The target was Mini-ribonuclease 3 from Abyssicoccus albus.

Target sequence: MNEYNILTLAFMGDSVYDLYVRHHVIKSLKAKPNALQREATIYVSAKSQSKTAQYLIDSNFLNEDELDIFKRGKNAKIHSKAKNASVMDYRMSTGFEAVLGSLYMSHQIERLEQIVIHSIEYVEQEVK

Starting minibinder sequence: QRELSKEEIITILYFGRKAEKNLYDEDAEKFENMSEEERIEKIAYLAAEIMSYFFYGGGPGEGGTIEEFEQLYNDSLRVLREQARANQ

In silico complex, binder last:
Amino acid sequence: MNEYNILTLAFMGDSVYDLYVRHHVIKSLKAKPNALQREATIYVSAKSQSKTAQYLIDSNFLNEDELDIFKRGKNAKIHSKAKNASVMDYRMSTGFEAVLGSLYMSHQIERLEQIVIHSIEYVEQEVK
Amino acid sequence: QRELSKEEIITILYFGRKAEKNLYDEDAEKFENMSEEERIEKIAYLAAEIMSYFFYGGGPGEGGTIEEFEQLYNDSLRVLREQARANQ
Repeated sequence: MNEYNILTLAFMGDSVYDLYVRHHVIKSLKAKPNALQREATIYVSAKSQSKTAQYLIDSNFLNEDELDIFKRGKNAKIHSKAKNASVMDYRMSTGFEAVLGSLYMSHQIERLEQIVIHSIEYVEQEVK
Repeated sequence: QRELSKEEIITILYFGRKAEKNLYDEDAEKFENMSEEERIEKIAYLAAEIMSYFFYGGGPGEGGTIEEFEQLYNDSLRVLREQARANQ
């Protein structure tokens, strides 16, 4: 179990996902000239990560520990004044990145890569 | 100026990155043509909006008071400006 605050884990996961996505975009040669960053956005936007996270959940790809970390990221609080309104895509994105950050910080690199590869494959299928 | 905790700074940096990606996703050319100062201000404002929705349940003045939103924005602006100076 990680000793880090859940938003610290999300902060790490944001960078981890960027790394793998950039590697994918460069390796696949899909990027147009001067468009590498725009191509990466297809994967790393909050909207894309929200759909990806929902897919991983609906397909039972995440185990119980990962789901717990996801829910903690999705519902993270600081100076809490709980209200009805929410920005669901940012909440789902935070949960997704918390899972990746948790796996990275706990040195579960093989599992991290399984989730990332499956996530990239999902996004590729949605672009079609 | 109030002292921000490590957790508050990390939170601002995190939502700053999400805000930046959103601004870039919406109009990359416009964002790329902004000055660094204008980018920081836009990122801080959007980060504060996202945090207002995330933590207070609504936009400026709706989820929390206008004063609470202004605090989020000012804290975000300070943190992001300090980050920019550290990267020089």

All structures and binding outcomes here were predicted by computation, and none was measured.

The first variant was Y24R, in the binder's first helix, where Tyr24 lay against the target's Gln37 and Arg38. With Y24R introduced, predicted binding stayed about the same, and the starting design was retained. Arginine hydrogen-bonded to Gln37 but no longer reached Arg38, perhaps an even trade.

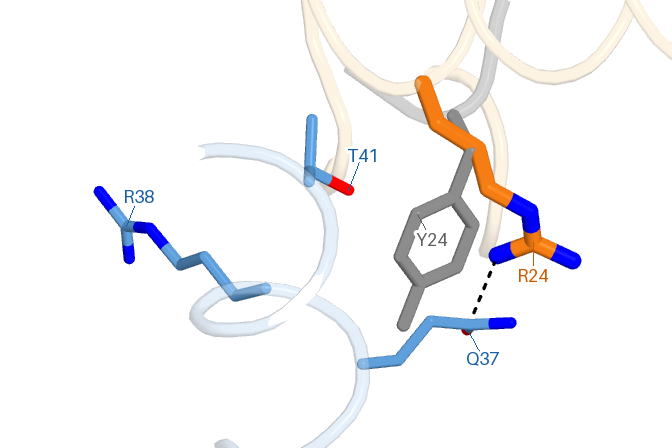
Y24R, with the old side chain in gray, the new one in orange and the target's Gln37, Arg38 and Thr41 in blue. The close-ups each come from a single predicted structure, whose polar contacts are dashed; some don't hold up in repeat predictions, and the text doesn't count them.

G57F replaced a glycine in a binder loop that had no consistent contact with the target. It yielded a binder predicted to grip less firmly than the starting design. The complex could not be modelled reliably, so any reason is tentative, but the loop may need glycine's small size or flexibility.

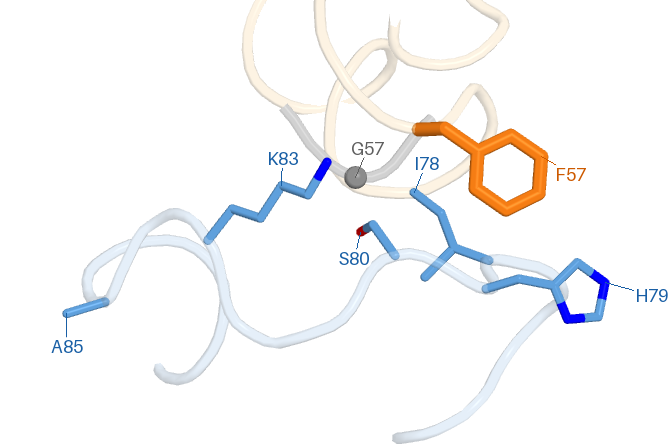
G57F and the target's Ile78, His79 and Ser80.

F54Q/Y56D/G57I altered the third helix and the adjoining loop. The binder's Phe54 had rested against the target's Ala76, Tyr90, Arg91 and Thr94, while Tyr56 and Gly57 made no lasting contact. In terms of predicted binding, this was a step backward. The binder's placement became uncertain, and although losing the phenylalanine's nonpolar surface was a plausible cause, the substitutions could not be separated.

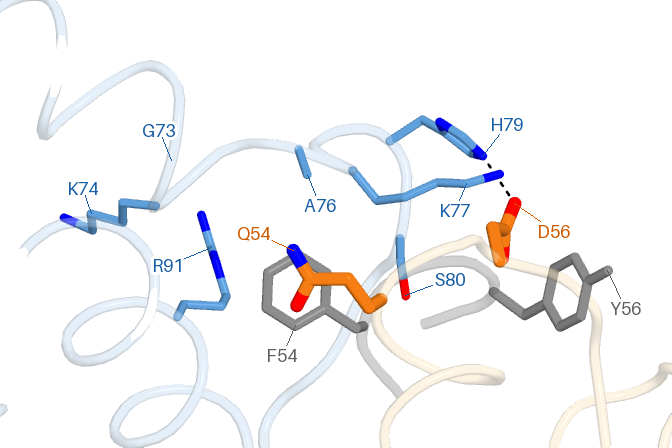
F54Q and Y56D, with target residues including Ala76, Lys77, His79 and Arg91.

Y14E changed a first-helix tyrosine that touched the target's Ala10, Phe11 and Asp14 and hydrogen-bonded to its Thr94 and Glu97. Introducing it gave looser predicted binding. No dependable binding geometry emerged, but glutamate would likely give up the ring's packing and bring negative charge near the target's Asp14 and Glu97.

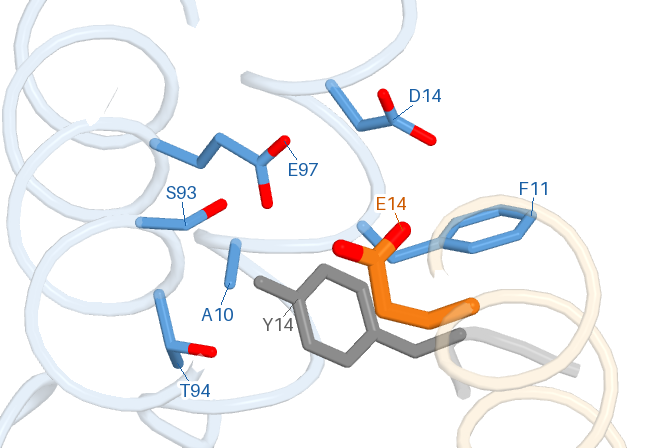
Y14E among the target's Ala10, Phe11, Asp14, Thr94 and Glu97.

T11D, also in the first helix, replaced a threonine that only grazed the target's Leu7. By prediction, it left the binder holding on much more tightly, and this became the best design so far. Asp11 formed a salt bridge with Lys77 in a target loop, and the binder's Lys21 gained one with the target's Glu97. Pairing a previously underused position with a nearby opposite charge probably helped seat the helix.

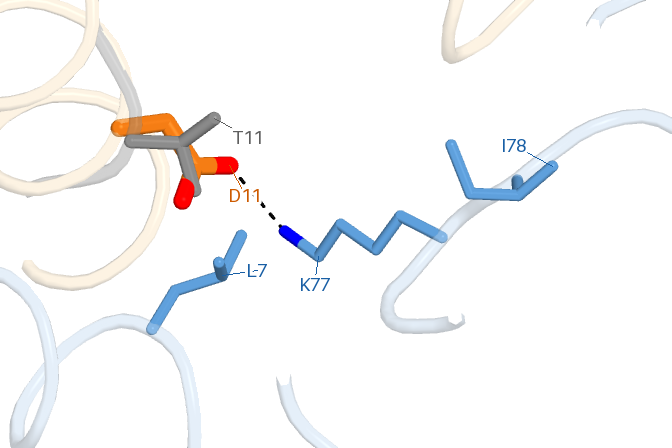
T11D beside the target's Leu7, Lys77 and Ile78.

F15L shrank a first-helix residue that had no regular contact with the target. In this variant, the modelled hold was much weaker than with T11D alone. Leucine made no contact either, but the binder's Lys21 lost its bridge to the target's Glu97, and its Phe54 left the target's Tyr90. Phe15 may have supported the interface from within the binder.

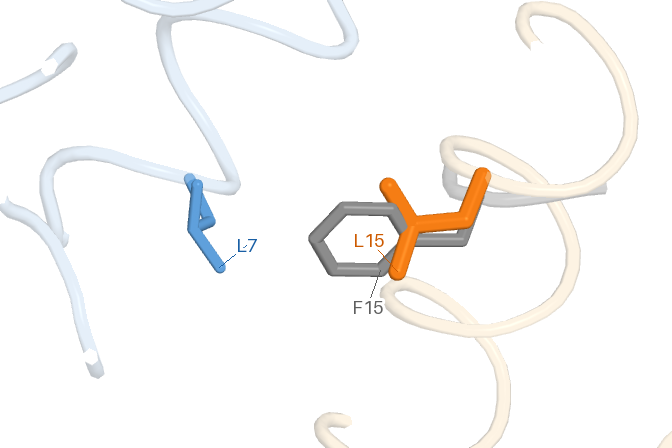
F15L and the target's Leu7.

E7Q removed a charge near the start of the first helix, where Glu7 hydrogen-bonded to the target's Asn5. With it introduced, computed binding hardly changed, and it was not adopted. Glutamine lay against Asn5 and hydrogen-bonded to the target's Thr8, suggesting that a neutral polar group served about as well here.

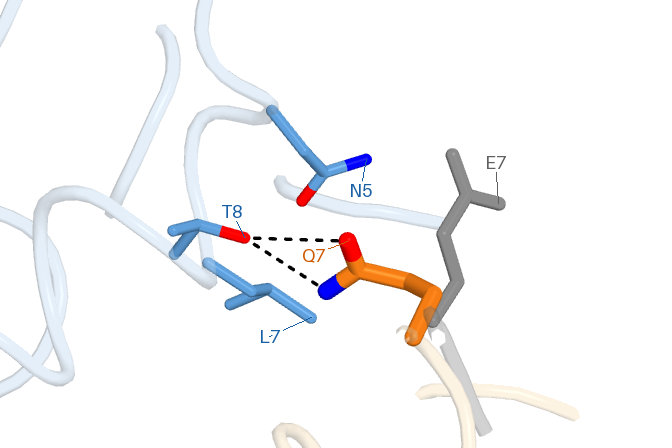
E7Q near the target's Asn5, Leu7 and Thr8.

D25E lengthened an acidic side chain at the far end of that helix, where Asp25 touched the target's Thr41 and Ser45 and formed a salt bridge with its Lys47. It yielded a binder predicted to grip more firmly, and joined T11D in the best design so far. Glu25 gave up the bridge but hydrogen-bonded to Ser45, while the binder's Lys18 and Lys21 gained hydrogen bonds to the target backbone at Tyr90 and Val44, respectively. The extra reach may have let the helix settle more closely.

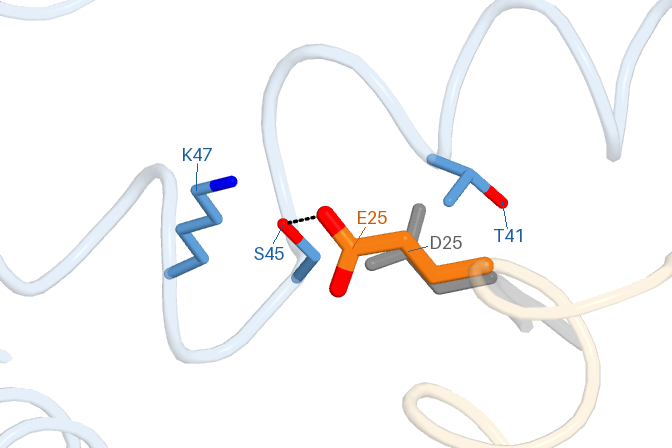
D25E with the target's Thr41, Ser45 and Lys47.

G57F was tried again on this background, where the binder's Gly57 now brushed the target's His79, Lys81 and Ala82. In terms of predicted binding, it was a large step backward. Phenylalanine found no stable partner, and the binder's Leu13 lost contact with the target's Phe11. As with both earlier variants at this position, a bulky residue may have distorted a loop suited to glycine.

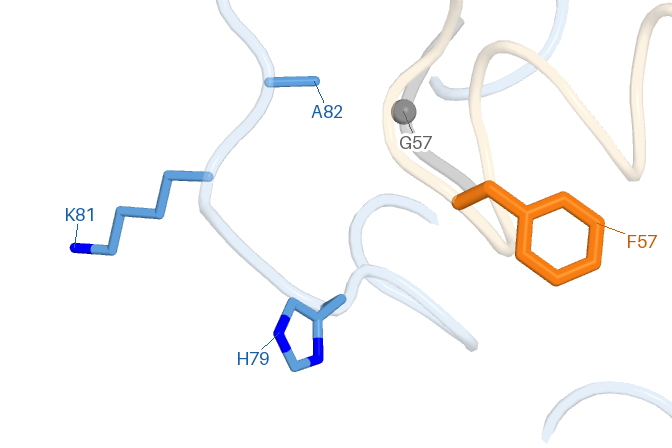
G57F near the target's His79, Lys81 and Ala82.

Y24E put an acid in place of the binder tyrosine that lay against the target's Gln37. Introducing it led to looser modelled binding. Glutamate still touched Gln37, but the binder's Lys18 lost its hydrogen bonds to the target's Tyr90 backbone and Thr94. Since arginine had been tolerated earlier, negative charge beside the binder's own Glu25 may have been the difficulty.

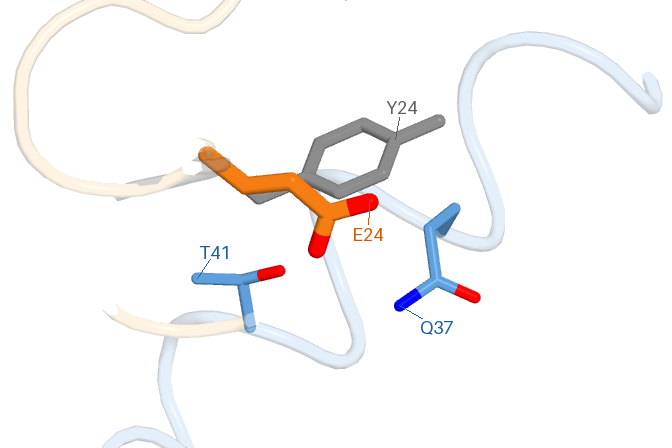
Y24E with the target's Gln37 and Thr41.

E62Y changed a binder loop residue that had no persistent target contact. The prediction was that it left the binder attached much less tightly. Tyrosine also stayed clear of the target, while the binder's Tyr14 lost packing against the target's Glu97 and Lys18 lost the same hydrogen bonds. Nothing at the substituted site explained the size of the drop.

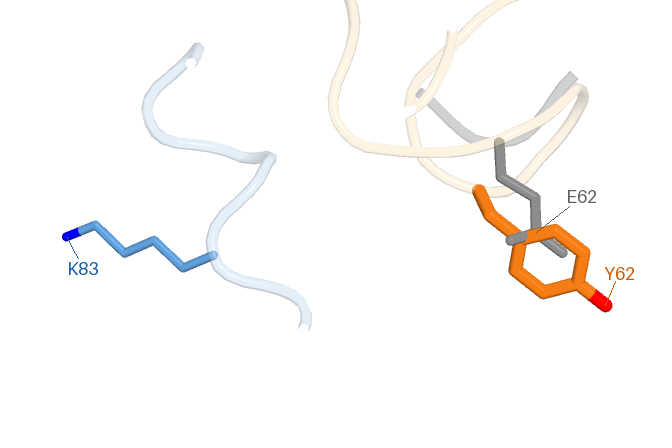
E62Y and the target's Lys83.

R17K/E29Y/F55A touched all three helices. The binder's Arg17 had formed salt bridges with the target's Asp14 and Asp18, Glu29 had skimmed its Arg38, and Phe55 had leaned on its Lys77. In this variant, the predicted hold was far weaker. Lys17 preserved the bridges, but Tyr29 made no lasting contact and Ala55 only grazed the Lys77 loop. The latter two changes seemed the likelier causes, though neither was isolated.

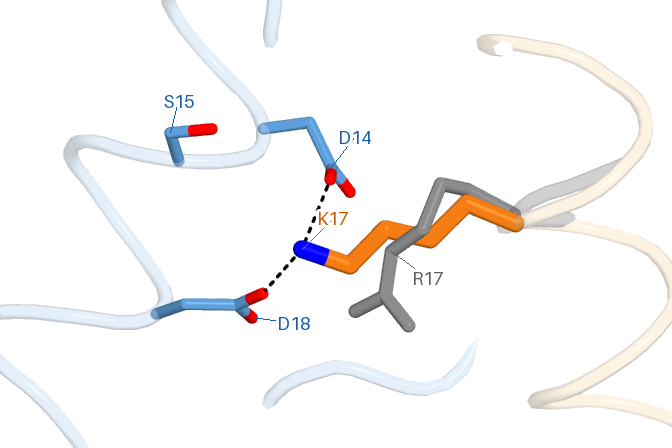
R17K facing the target's Asp14, Ser15 and Asp18.

I50F enlarged a third-helix residue that sat against the target's Tyr90. With it introduced, predicted binding weakened sharply. Phenylalanine still met Tyr90, but the binder's Lys18 lost its hydrogen bonds to that residue's backbone and to the target's Thr94. The ring may have been too large for a space that isoleucine already filled.

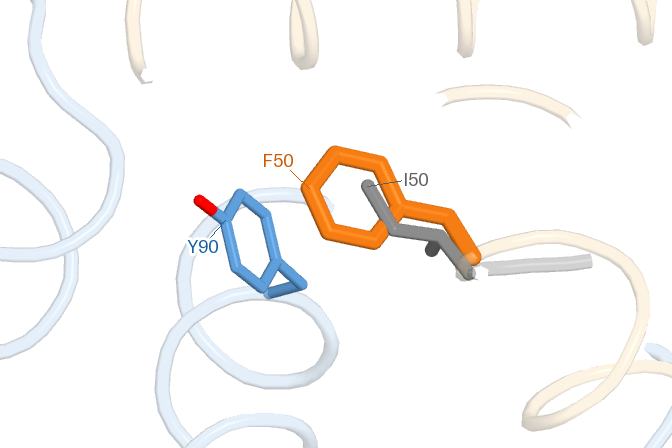
I50F against the target's Tyr90.

Y14K/E32T/Y56H came next. The binder's Tyr14 had been nestled among the target's Ala10, Phe11, Thr94 and Glu97, Glu32 in the second helix had formed a salt bridge with the target's Arg38, and Tyr56 had lightly touched its His79. The combination yielded a binder expected to grip far less firmly. Lys14 kept Ala10 and Thr94 but lost Phe11 and Glu97, Thr32 lost the bridge, and His56 remained marginal. Together with Y14E, this suggested a need for the tyrosine ring, though losing the bridge could also have contributed.

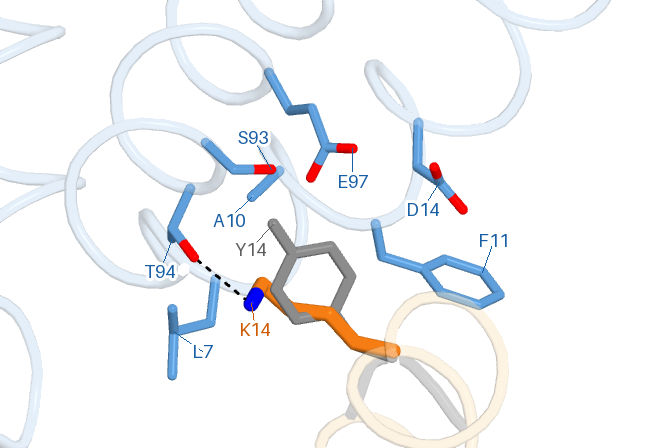
Y14K among the target's Ala10, Phe11, Asp14, Thr94 and Glu97.

K21E reversed the charge of a first-helix lysine that bridged the target's Asp14 and Glu97 and hydrogen-bonded to its Val44 backbone. For computed binding, this was a major step backward. Glutamate still touched Val44 but lost those polar interactions and sat close to Asp14. Repulsion in this acidic patch was the likely cause, and a new bridge from the binder's Lys18 to Asp14 did not make up for it.

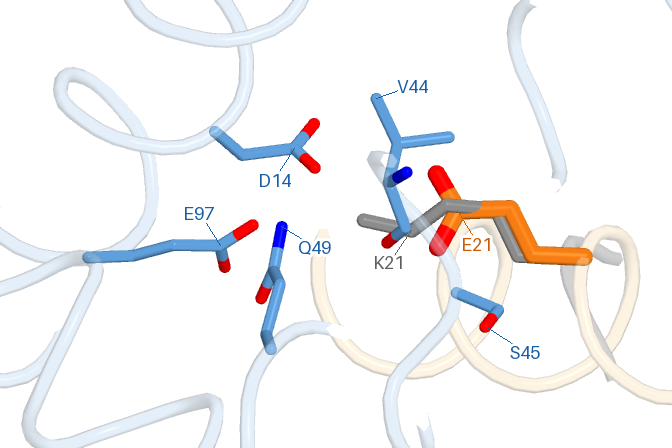
K21E near the target's Asp14, Val44 and Glu97.

L13R replaced a first-helix leucine that rested on the target's Phe11. Introducing it left predicted binding steady, and the best design so far remained T11D/D25E. Arginine made only glancing contact with Phe11, which suggested that this piece of hydrophobic packing contributed little.

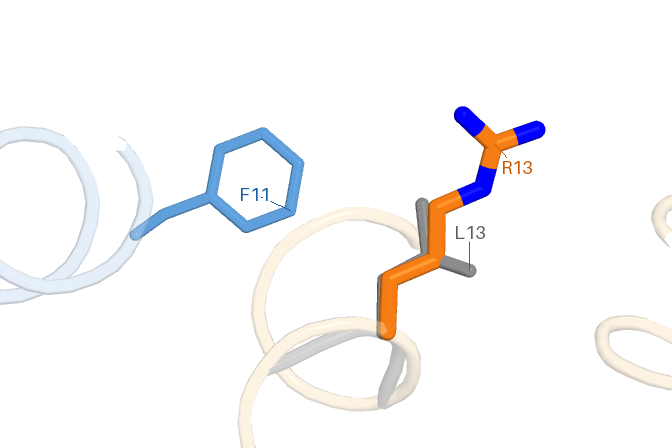
L13R beside the target's Phe11.

R17K/F54L/Y56N revisited the binder's Arg17, paired with the target's Asp14 and Asp18, and its Tyr56, at the fringe of the target's His79. It also changed Phe54, which touched the target's Ile78, Val87, Tyr90 and Arg91 and made a backbone hydrogen bond with His79. By prediction, the binder held on just as tightly, and the variant was not carried forward. Lys17 kept the bridges, Leu54 kept everything but Tyr90, and Asn56 stayed peripheral, so preserving charge at 17 and nonpolar character at 54 apparently sufficed. The binder's Lys18 lost its hydrogen bonds to the target's Tyr90 and Thr94 here too, so that loss alone probably did not explain the earlier declines.

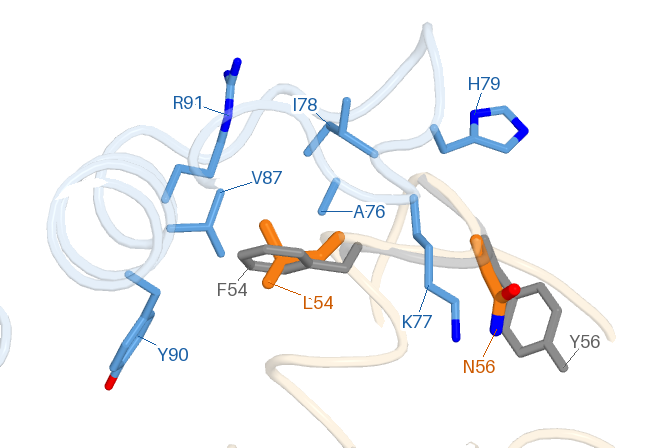
F54L and Y56N, with target residues including Ile78, His79, Val87, Tyr90 and Arg91.

N22E/M34L/G59L changed the first helix's Asn22, which hydrogen-bonded to the target's Tyr90, and two binder loop residues with no sustained target contact. In this variant, the modelled hold was stronger, and all three substitutions entered the best design so far. Glu22 kept the hydrogen bond and also lay against Tyr90, while neither leucine engaged the target. Elsewhere, the binder's Asp11 and Tyr14 added packing with the target's Lys77 and Leu7, respectively. The longer side chain at 22 was a plausible contributor, but indirect effects of the leucines could not be excluded.

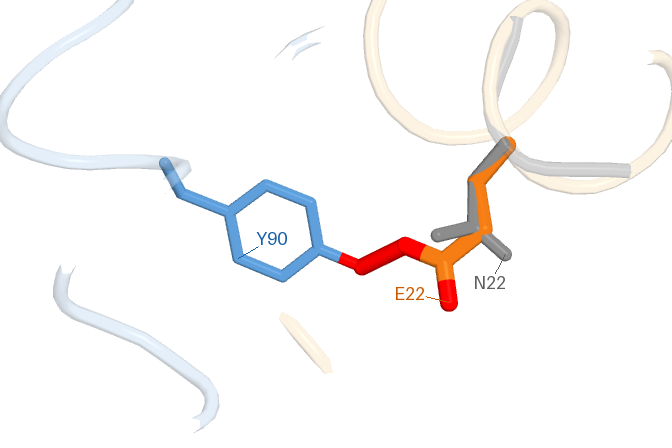
N22E beside the target's Tyr90.

R17A/E29Y/F55Y altered the binder's Arg17, Glu29 and Phe55, which respectively bridged the target's Asp14 and Asp18, grazed its Arg38 and lay along its Lys77. With these introduced, predicted binding weakened greatly. Ala17 lost the bridges, Tyr29 found no regular partner, and Tyr55 kept the Lys77 contact. Removing the positive charge was a likely cause, given that lysine had been tolerated in one combination, but E29Y had also appeared in an earlier large decline and could have shared responsibility.

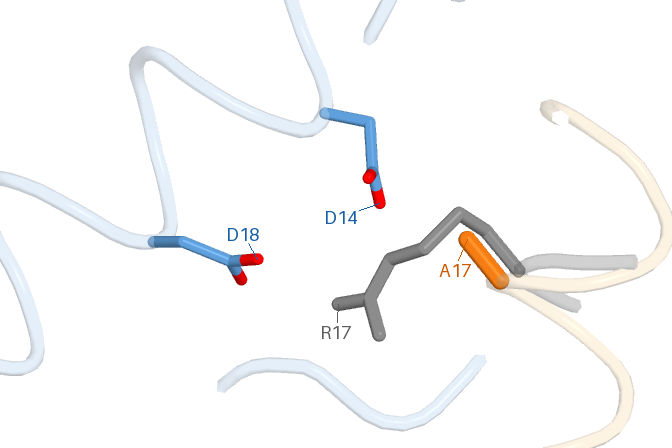
R17A opposite the target's Asp14 and Asp18.

The best design overall carried T11D/N22E/D25E/M34L/G59L. It was predicted to bind far better than the starting design, with a confidently modelled interface.

Final sequence: QRELSKEEIIDILYFGRKAEKELYEEDAEKFENLSEEERIEKIAYLAAEIMSYFFYGGLPGEGGTIEEFEQLYNDSLRVLREQARANQ

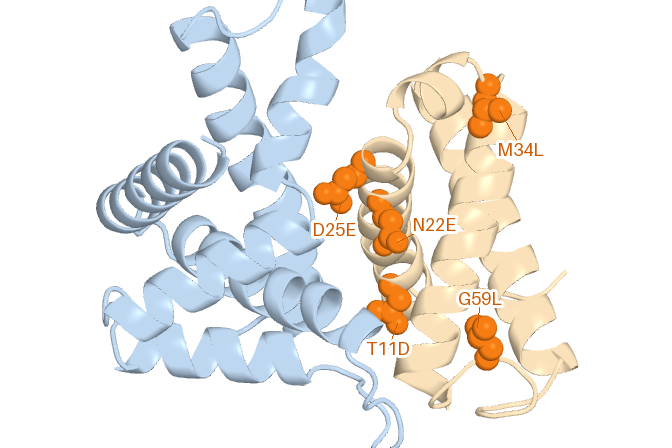
The final complex, with the target in pale blue, the binder in pale orange and the side chains that differ from the start as orange spheres.

The predictions favored a binder whose first helix matched the target's charges along its length. At the center, that meant positive side chains at binder positions 17 and 21 facing the target's Asp14, Asp18 and Glu97, with Tyr14 laying its ring against the target's Ala10 and Phe11 and hydrogen-bonding to Thr94 and Glu97. On the flanks, acids were favored: Asp11 paired with the target's Lys77, and Glu25 reached its Ser45. The binder's Glu22 at the target's Tyr90 and Glu32 at its Arg38 fitted this pattern, though neither was tested alone.

On the third helix, the predictions favored nonpolar residues of suitable size, with isoleucine at 50 against the target's Tyr90, and phenylalanine or possibly leucine at 54 against its Ile78, Val87 and Arg91. Binder positions 7, 13 and 24 allowed some latitude. The changes to avoid were acids at 14, 21 or 24, phenylalanine at 50 or in place of Gly57, and probably loss of the positive charge at 17. Leucine at 15 and tyrosine at 62 were also strongly disfavored, even though neither position made consistent contact with the target when it was changed.